A binder at this site had to cover a patch of strand rich in glycine and nonpolar side chains while also dealing with the charged residues around it. The target was an oxidized purine nucleoside triphosphate hydrolase from Catenulispora, or possibly one domain of it, and the binder was an 89-residue miniprotein. All structures here were computed, and every effect on binding is an estimate that has not been tested experimentally.

Target sequence: MLIATSALLRRTGSDGRPEVLVGLKKTGFGAGLVNCPGGKLEPGESPEEAVVREFMEETGMTLAAGDLTPAAELVFRFPDVPEWEDLRLHYFTATRFAGEPQESEEFAAGWLAEAELPYERMWDDSRLWLPPVLAGEHVVMDVTYAGRSKVASYTRQPSPAG

Starting binder: MDKEEKKEKLNKLLKLLKKVFEEIKEKGKPSKNGKGEYSEVEKAAEEVIKDYDEEVKNRVYSYIWFAVYFPDLGKDKEAIEILKEVFDE

Predicted complex (target, then binder):
Amino acid sequence: MLIATSALLRRTGSDGRPEVLVGLKKTGFGAGLVNCPGGKLEPGESPEEAVVREFMEETGMTLAAGDLTPAAELVFRFPDVPEWEDLRLHYFTATRFAGEPQESEEFAAGWLAEAELPYERMWDDSRLWLPPVLAGEHVVMDVTYAGRSKVASYTRQPSPAG
Amino acid sequence: MDKEEKKEKLNKLLKLLKKVFEEIKEKGKPSKNGKGEYSEVEKAAEEVIKDYDEEVKNRVYSYIWFAVYFPDLGKDKEAIEILKEVFDE
Repeated sequence: MLIATSALLRRTGSDGRPEVLVGLKKTGFGAGLVNCPGGKLEPGESPEEAVVREFMEETGMTLAAGDLTPAAELVFRFPDVPEWEDLRLHYFTATRFAGEPQESEEFAAGWLAEAELPYERMWDDSRLWLPPVLAGEHVVMDVTYAGRSKVASYTRQPSPAG
Repeated sequence: MDKEEKKEKLNKLLKLLKKVFEEIKEKGKPSKNGKGEYSEVEKAAEEVIKDYDEEVKNRVYSYIWFAVYFPDLGKDKEAIEILKEVFDE
């Protein structure tokens, strides 16, 4: 099982609306979809360390591991795609960060009003767990895909102590 | 769909994209709940790429969406290039 991490940065926009940082994944797994910066853990990394590194690599932005709030734990299974490994995703939110997004070879990011999130341009599972995360919930969810692009089934699990 | 029909549909899409990109430069990005020219762009894009696999469709739709909603990043040219590449395959 692969282990990956991602973070949703949140801010109040200049018009007072809540905004989130999303972008276009340009290469690799999920290329062509809108997502948050992130990627696979390297050997010996914690999930927090990995997302801090990935943000710098993909956007040039600085996060501190201590400013990350755990928001979701997701497991993805792809039974119809034998070349894809199952994936565990550690998902964080953050409201403290530094820098502005710079485009990289892997990712082009921008700030978007939260209400304008394009679920139809994201992985199909996002519509299941991202709204409760935005509402302040912690989500633990198992997701099974049919083929490469559509959720076939899912189960939300109890979150640990809290 | 034959090559001439695909070319007609691609030209319609490119014309709509040009109009949308110019409007965005003047007025800003369209609202998410709008049914206007962005919805017509999506319908026109579907006519061009409906027989392509999901990965190609996702790439096309997401580049168009990104070009519309993040105009300061200058992705309008890339969205057009992606469409031309997909058509020539």

The binder's third helix and the loop after it laid Tyr61, Tyr63, Trp65, Phe66 and Phe70 against the target, with salt bridges nearby. Each trial was built on the best design so far, the current lead, and compared with it.

The first trial changed lysine 29 to glutamate, arginine 59 to glutamine, tyrosine 61 to proline and tyrosine 69 to arginine. Binding was predicted to worsen. Position 29 lost its salt bridge to target Glu116, although Arg69 formed another and leaned on target Leu112, and Gln59 settled against target Gly32. Pro61 only grazed target Arg121, where the tyrosine had packed. Proline also strains a helix, making it a reasonable but unproven suspect.

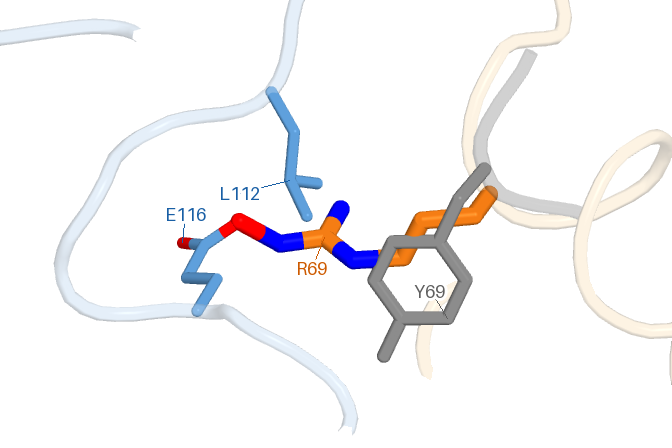
Tyrosine 69 to arginine near target Leu112 and Glu116, with the old side chain gray, the new one orange and target residues blue. Only one of the repeated predictions is pictured each time, with dashes for its possible hydrogen bonds; some don't hold up in repeat predictions, and the text doesn't count them.

Given lysine 32 to methionine, glutamate 55 to arginine, serine 62 to aspartate and phenylalanine 66 to tyrosine, the binder was expected to bind far worse. No reliable complex emerged, so only the old contacts offered clues. Lys32 and Ser62 had hydrogen-bonded to target backbone, Glu55 had paired with target Arg148, and Phe66 had covered target Gly23, Leu24, Ala108 and Ala109. Any of these could have been disturbed.

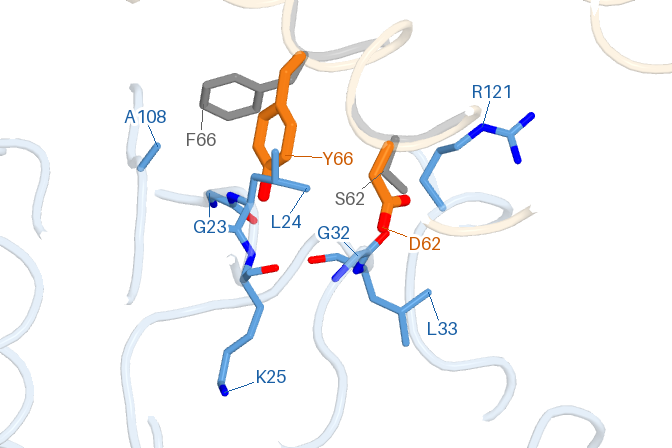
Phenylalanine 66 to tyrosine and serine 62 to aspartate, overlaid on the earlier pose near target Gly23, Leu24, Gly32 and Leu33.

With lysine 29 to histidine, serine 62 to lysine and phenylalanine 66 to methionine in place, the modeled binder fared much worse. Its position on the target was again uncertain. Ser62 had sat against the backbone of target Gly32, where a long, charged lysine might not fit, but the other swaps could also have contributed.

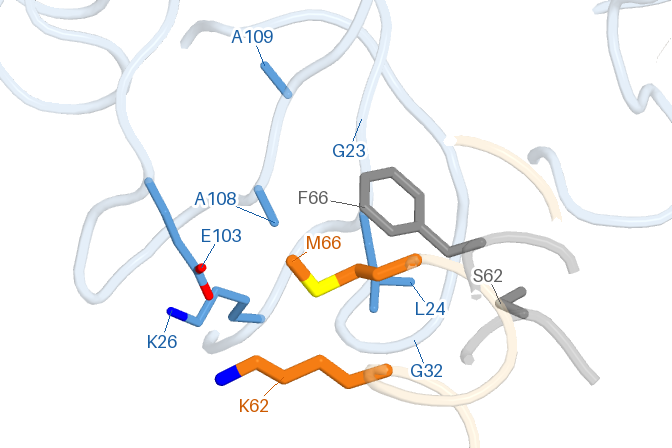
Phenylalanine 66 to methionine and serine 62 to lysine, with target Gly23, Leu24, Gly32 and Ala108.

Binding with arginine 59 to lysine and tyrosine 61 to leucine was predicted to improve, and this became the current lead. Both in the third helix, these positions kept their partners: 59 brushed target Gly32 and 61 packed against target Arg121. Leucine favors helices and can lie along an arginine's hydrocarbon stem, but the unchanged contacts did not explain the gain.

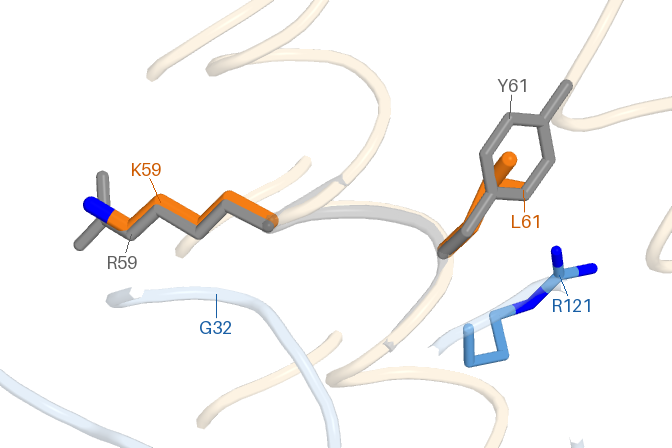
Tyrosine 61 to leucine and arginine 59 to lysine beside target Gly32 and Arg121.

Given glutamate 42 to glutamine, tryptophan 65 to methionine, phenylalanine 66 to asparagine and phenylalanine 70 to valine, the binder was expected to bind much more weakly. It could not be placed with confidence. The swaps removed Glu42's charge pairing with target Arg121 and the aromatic rings that had covered target Leu24, Val34, Leu112 and Pro118. Too little nonpolar surface probably remained.

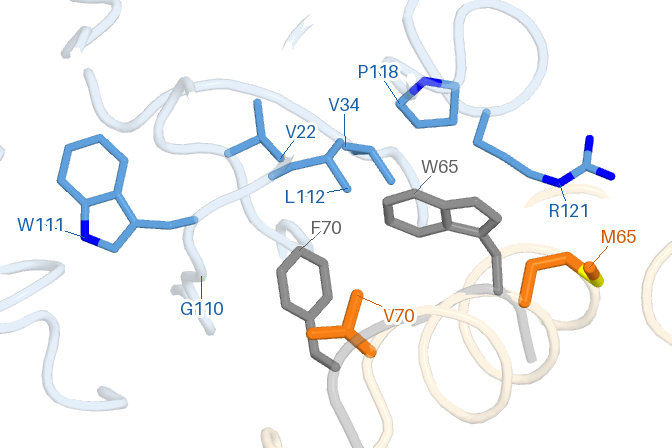
Phenylalanine 70 to valine and tryptophan 65 to methionine, overlaid on the earlier pose near target Val34, Leu112, Pro118 and Arg121.

With lysine 32 to glutamate and phenylalanine 70 to alanine, the computed outcome was far worse, with no dependable pose. Lys32, in the second helix, had rested on target Glu116 and hydrogen-bonded to the backbone of target Leu117, so a glutamate there risked repulsion. Alanine lacked the ring that had spanned target Gly110, Trp111 and Leu112. The two effects could not be separated.

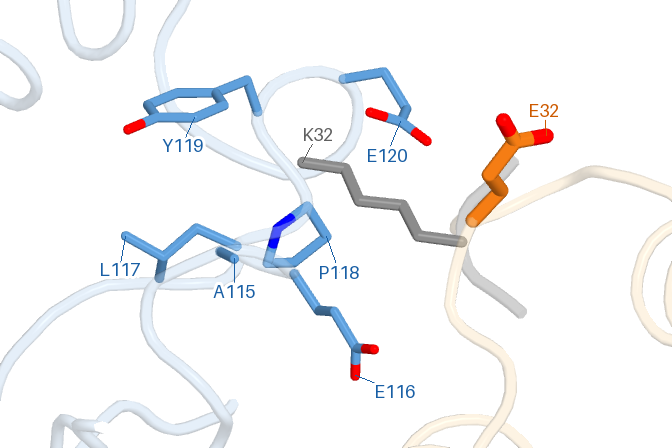
Lysine 32 to glutamate near target Ala115, Glu116 and Leu117.

Binding with leucine 61 to lysine alone was predicted to worsen. The lysine still packed against target Arg121, but now put a positive charge beside it. That repulsion was the likely cost, and it outweighed any relief from binder Glu42 no longer sitting near target Glu120.

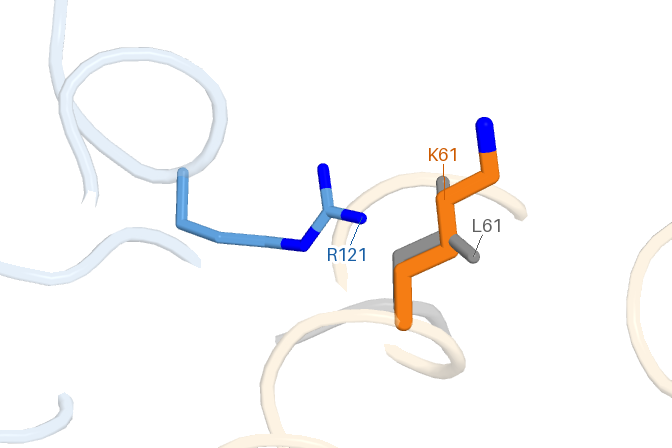
Leucine 61 to lysine beside target Arg121.

Given phenylalanine 70 to alanine and leucine 73 to methionine, the binder was expected to bind far worse, and no trustworthy arrangement was found. Both residues lay in the loop after the third helix. Leu73 had only skimmed target Ala109, whereas Phe70 had packed along the target strand, which made the missing ring the likelier cause.

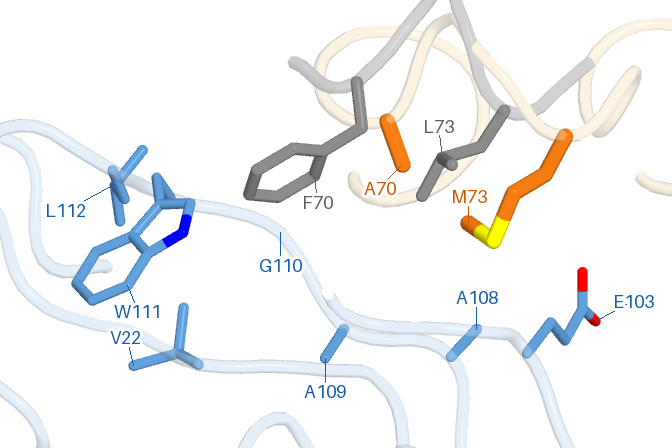
Phenylalanine 70 to alanine and leucine 73 to methionine, overlaid on the earlier pose along target Ala108 to Leu112.

With serine 62 to valine, the modeled binder did worse. Valine gave up the hydrogen bond to target Gly32 and pressed against that residue and target Leu33 and Arg121, while binder Trp65 lost its contact with Arg121. Extra contacts had not helped, perhaps because the branched side chain kept the helix from seating properly.

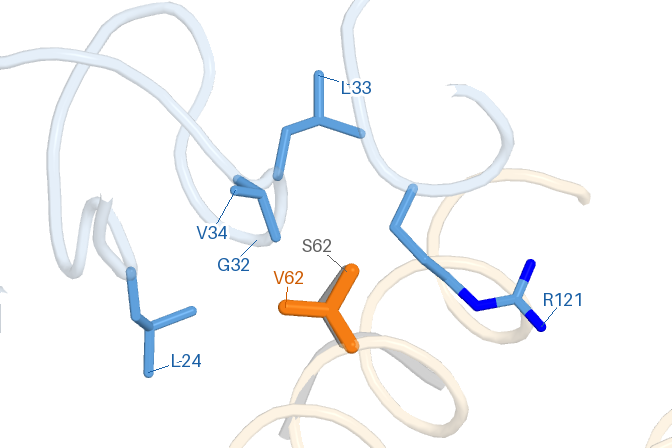
Serine 62 to valine among target Gly32, Leu33, Val34 and Arg121.

Binding with serine 62 to glycine was predicted to improve, and the swap joined the current lead. Glycine also forfeited the hydrogen bond and made only faint contact with target Leu24 and Gly32. However, binder Asn58 now packed against target Gly32, and binder Glu54 against target Ser149. Taken with valine, this suggested that a close approach mattered more here than the hydrogen bond.

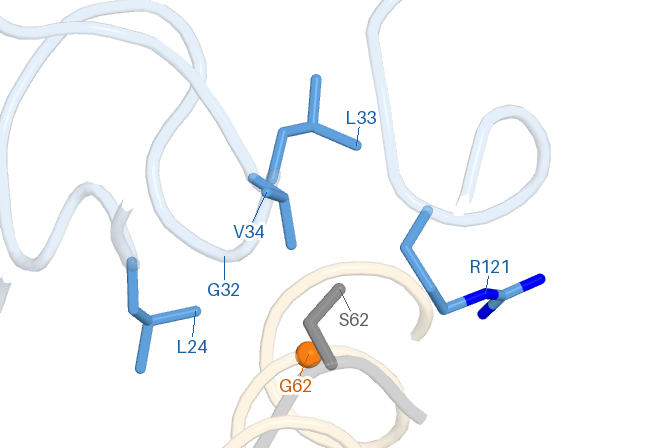
Serine 62 to glycine near target Leu24, Gly32 and Leu33.

Given glutamate 55 to alanine, asparagine 58 to phenylalanine and phenylalanine 66 to alanine, the binder was expected to bind about as well as before, so the current lead stayed. Glu55 had no lasting contact by then. Ala66 kept just a light touch on target Leu24, while Phe58 lay against target Leu33 and Ser149. Binder Phe70 and Leu73 gained packing on target Val22 and Ala109, respectively, and Glu54 switched to hydrogen bonding with target Ser149. These gains may have offset the lost ring.

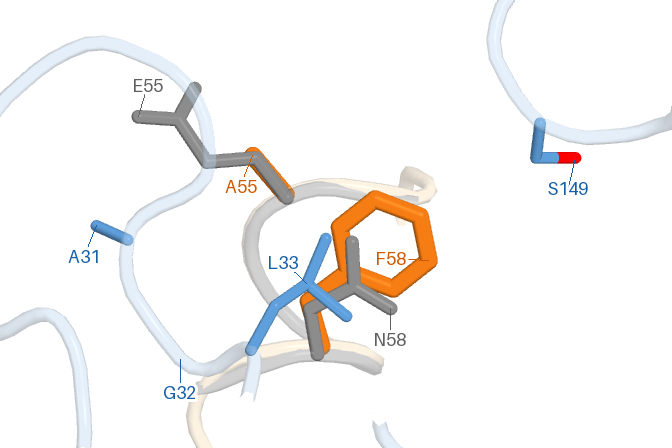
Asparagine 58 to phenylalanine and glutamate 55 to alanine near target Gly32, Leu33 and Ser149.

With glutamate 42 to methionine, tryptophan 65 to tyrosine and leucine 83 to valine, the computed outcome was better, and all were carried forward. In the current lead, Glu42 had sat near target Glu120 without its original salt bridge. Methionine removed that like-charge pairing and packed against target Arg121. Tyr65 kept target Val34, Pro118 and Arg121 but not Leu112, and position 83 stayed out of contact. Binder Leu73 reached target Ala108, while Phe70 let go of target Trp111. Relief at 42 was a plausible explanation, though not an isolated one.

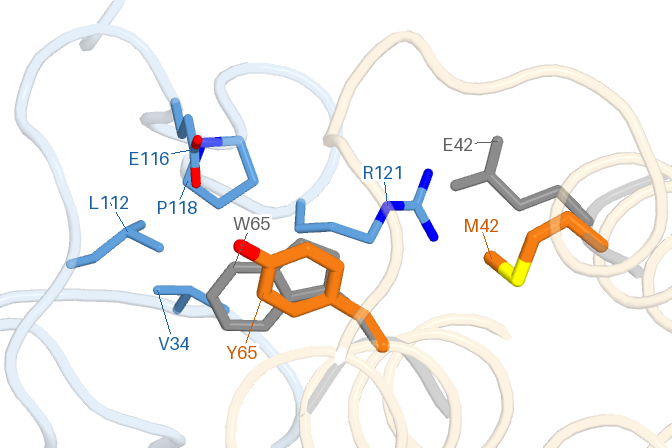
Tryptophan 65 to tyrosine and glutamate 42 to methionine, with target Val34, Leu112, Pro118 and Arg121.

Binding with phenylalanine 70 to serine was predicted to worsen sharply. Serine hydrogen-bonded to the backbone of target Trp111 but no longer covered target Gly110 and Leu112. Binder Tyr65 and Leu73 lost packing on target Val34 and Ala108, and new hydrogen bonds from Tyr63 and Tyr65 did not make up for it. As a lone swap, this was the clearest evidence that the ring anchored the interface.

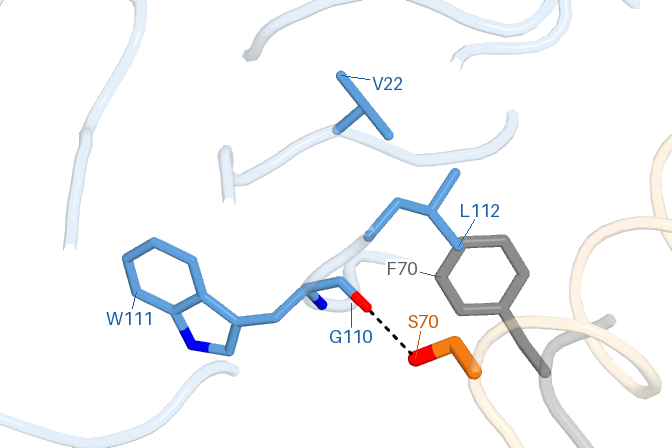
Phenylalanine 70 to serine beside target Val22, Gly110, Trp111 and Leu112.

Given aspartate 2 to asparagine, isoleucine 24 to valine, glycine 34 to aspartate and glutamate 40 to lysine, the binder was expected to bind better, and it became the current lead. None of these positions held a contact with the target before or after. Binder Lys35 took over the salt bridge to target Glu116 from Lys29, Lys32 lost its contacts, and Lys75 packed against target Leu24. The second helix may have shifted, but the cause of the gain was unclear.

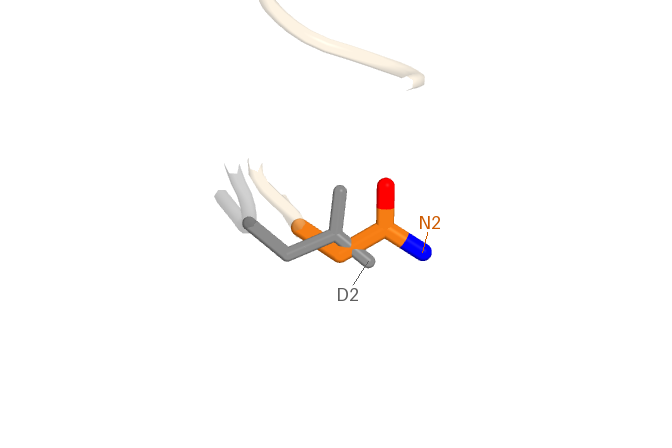
Aspartate 2 to asparagine, with no target residue close enough to draw.

With glutamate 54 to lysine, tyrosine 63 to leucine, tyrosine 65 to glutamate and phenylalanine 66 to tyrosine, the modeled binder fared far worse and had no well-defined pose. The old residues had all packed against the target, at Ser149, Leu24, Val34 and neighboring positions. Putting a carboxylate where Tyr65 had covered target Val34 and Pro118 looked costly, though no single swap could be blamed.

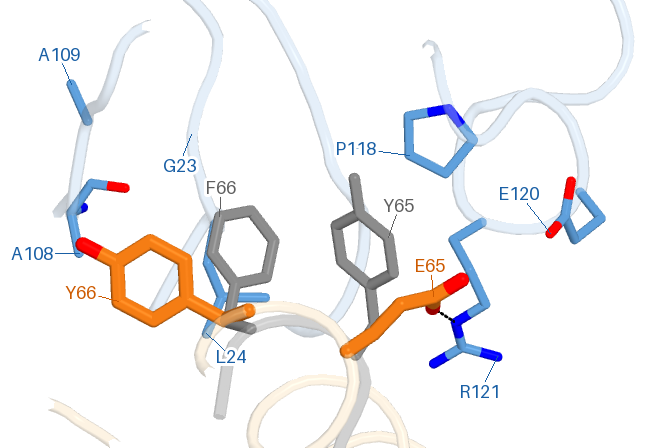
Phenylalanine 66 to tyrosine and tyrosine 65 to glutamate, with target Gly23, Leu24, Pro118 and Arg121.

The best design overall came from the fourteenth trial. It had a confidently modeled interface and was predicted to bind far better than the start.

Final binder: MNKEEKKEKLNKLLKLLKKVFEEVKEKGKPSKNDKGEYSKVMKAAEEVIKDYDEEVKNKVLGYIYFAVYFPDLGKDKEAIEIVKEVFDE

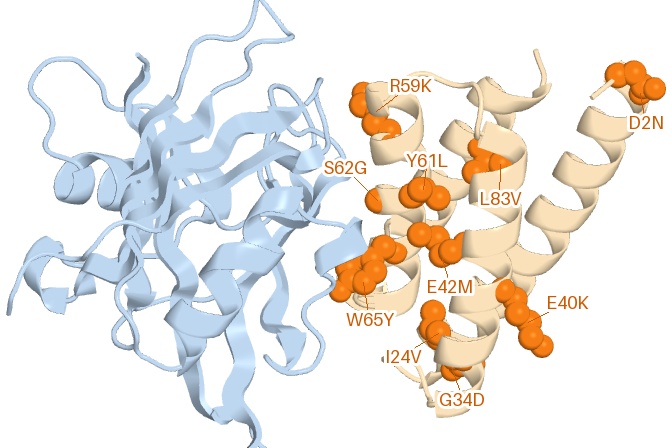
The final complex, with the target pale blue, the binder pale orange and side chains that differ from the start as orange spheres.

The predictions favored a large nonpolar ring at binder position 70, over target Gly110 and Leu112, as every design with a smaller residue there did far worse. At 62 they favored glycine, apparently to let the helix approach target Gly32. Around target Arg121 they favored uncharged packing from Met42, Leu61 and Tyr65, with the tyrosine also covering target Val34 and Pro118.

Tyr63 and Phe66 covered target Leu24, although alanine at 66 was tolerated alongside phenylalanine at 58 and alanine at 55. Asn58 and Leu73 extended the packing, while Lys35 and Lys75 paired with target Glu116 and Glu103, contacts that were never tested by swapping those residues. The clearest things to avoid, by these predictions, were bulk at 62, positive charge at 61 and trading the ring at 70 for a small side chain, even one that made a hydrogen bond.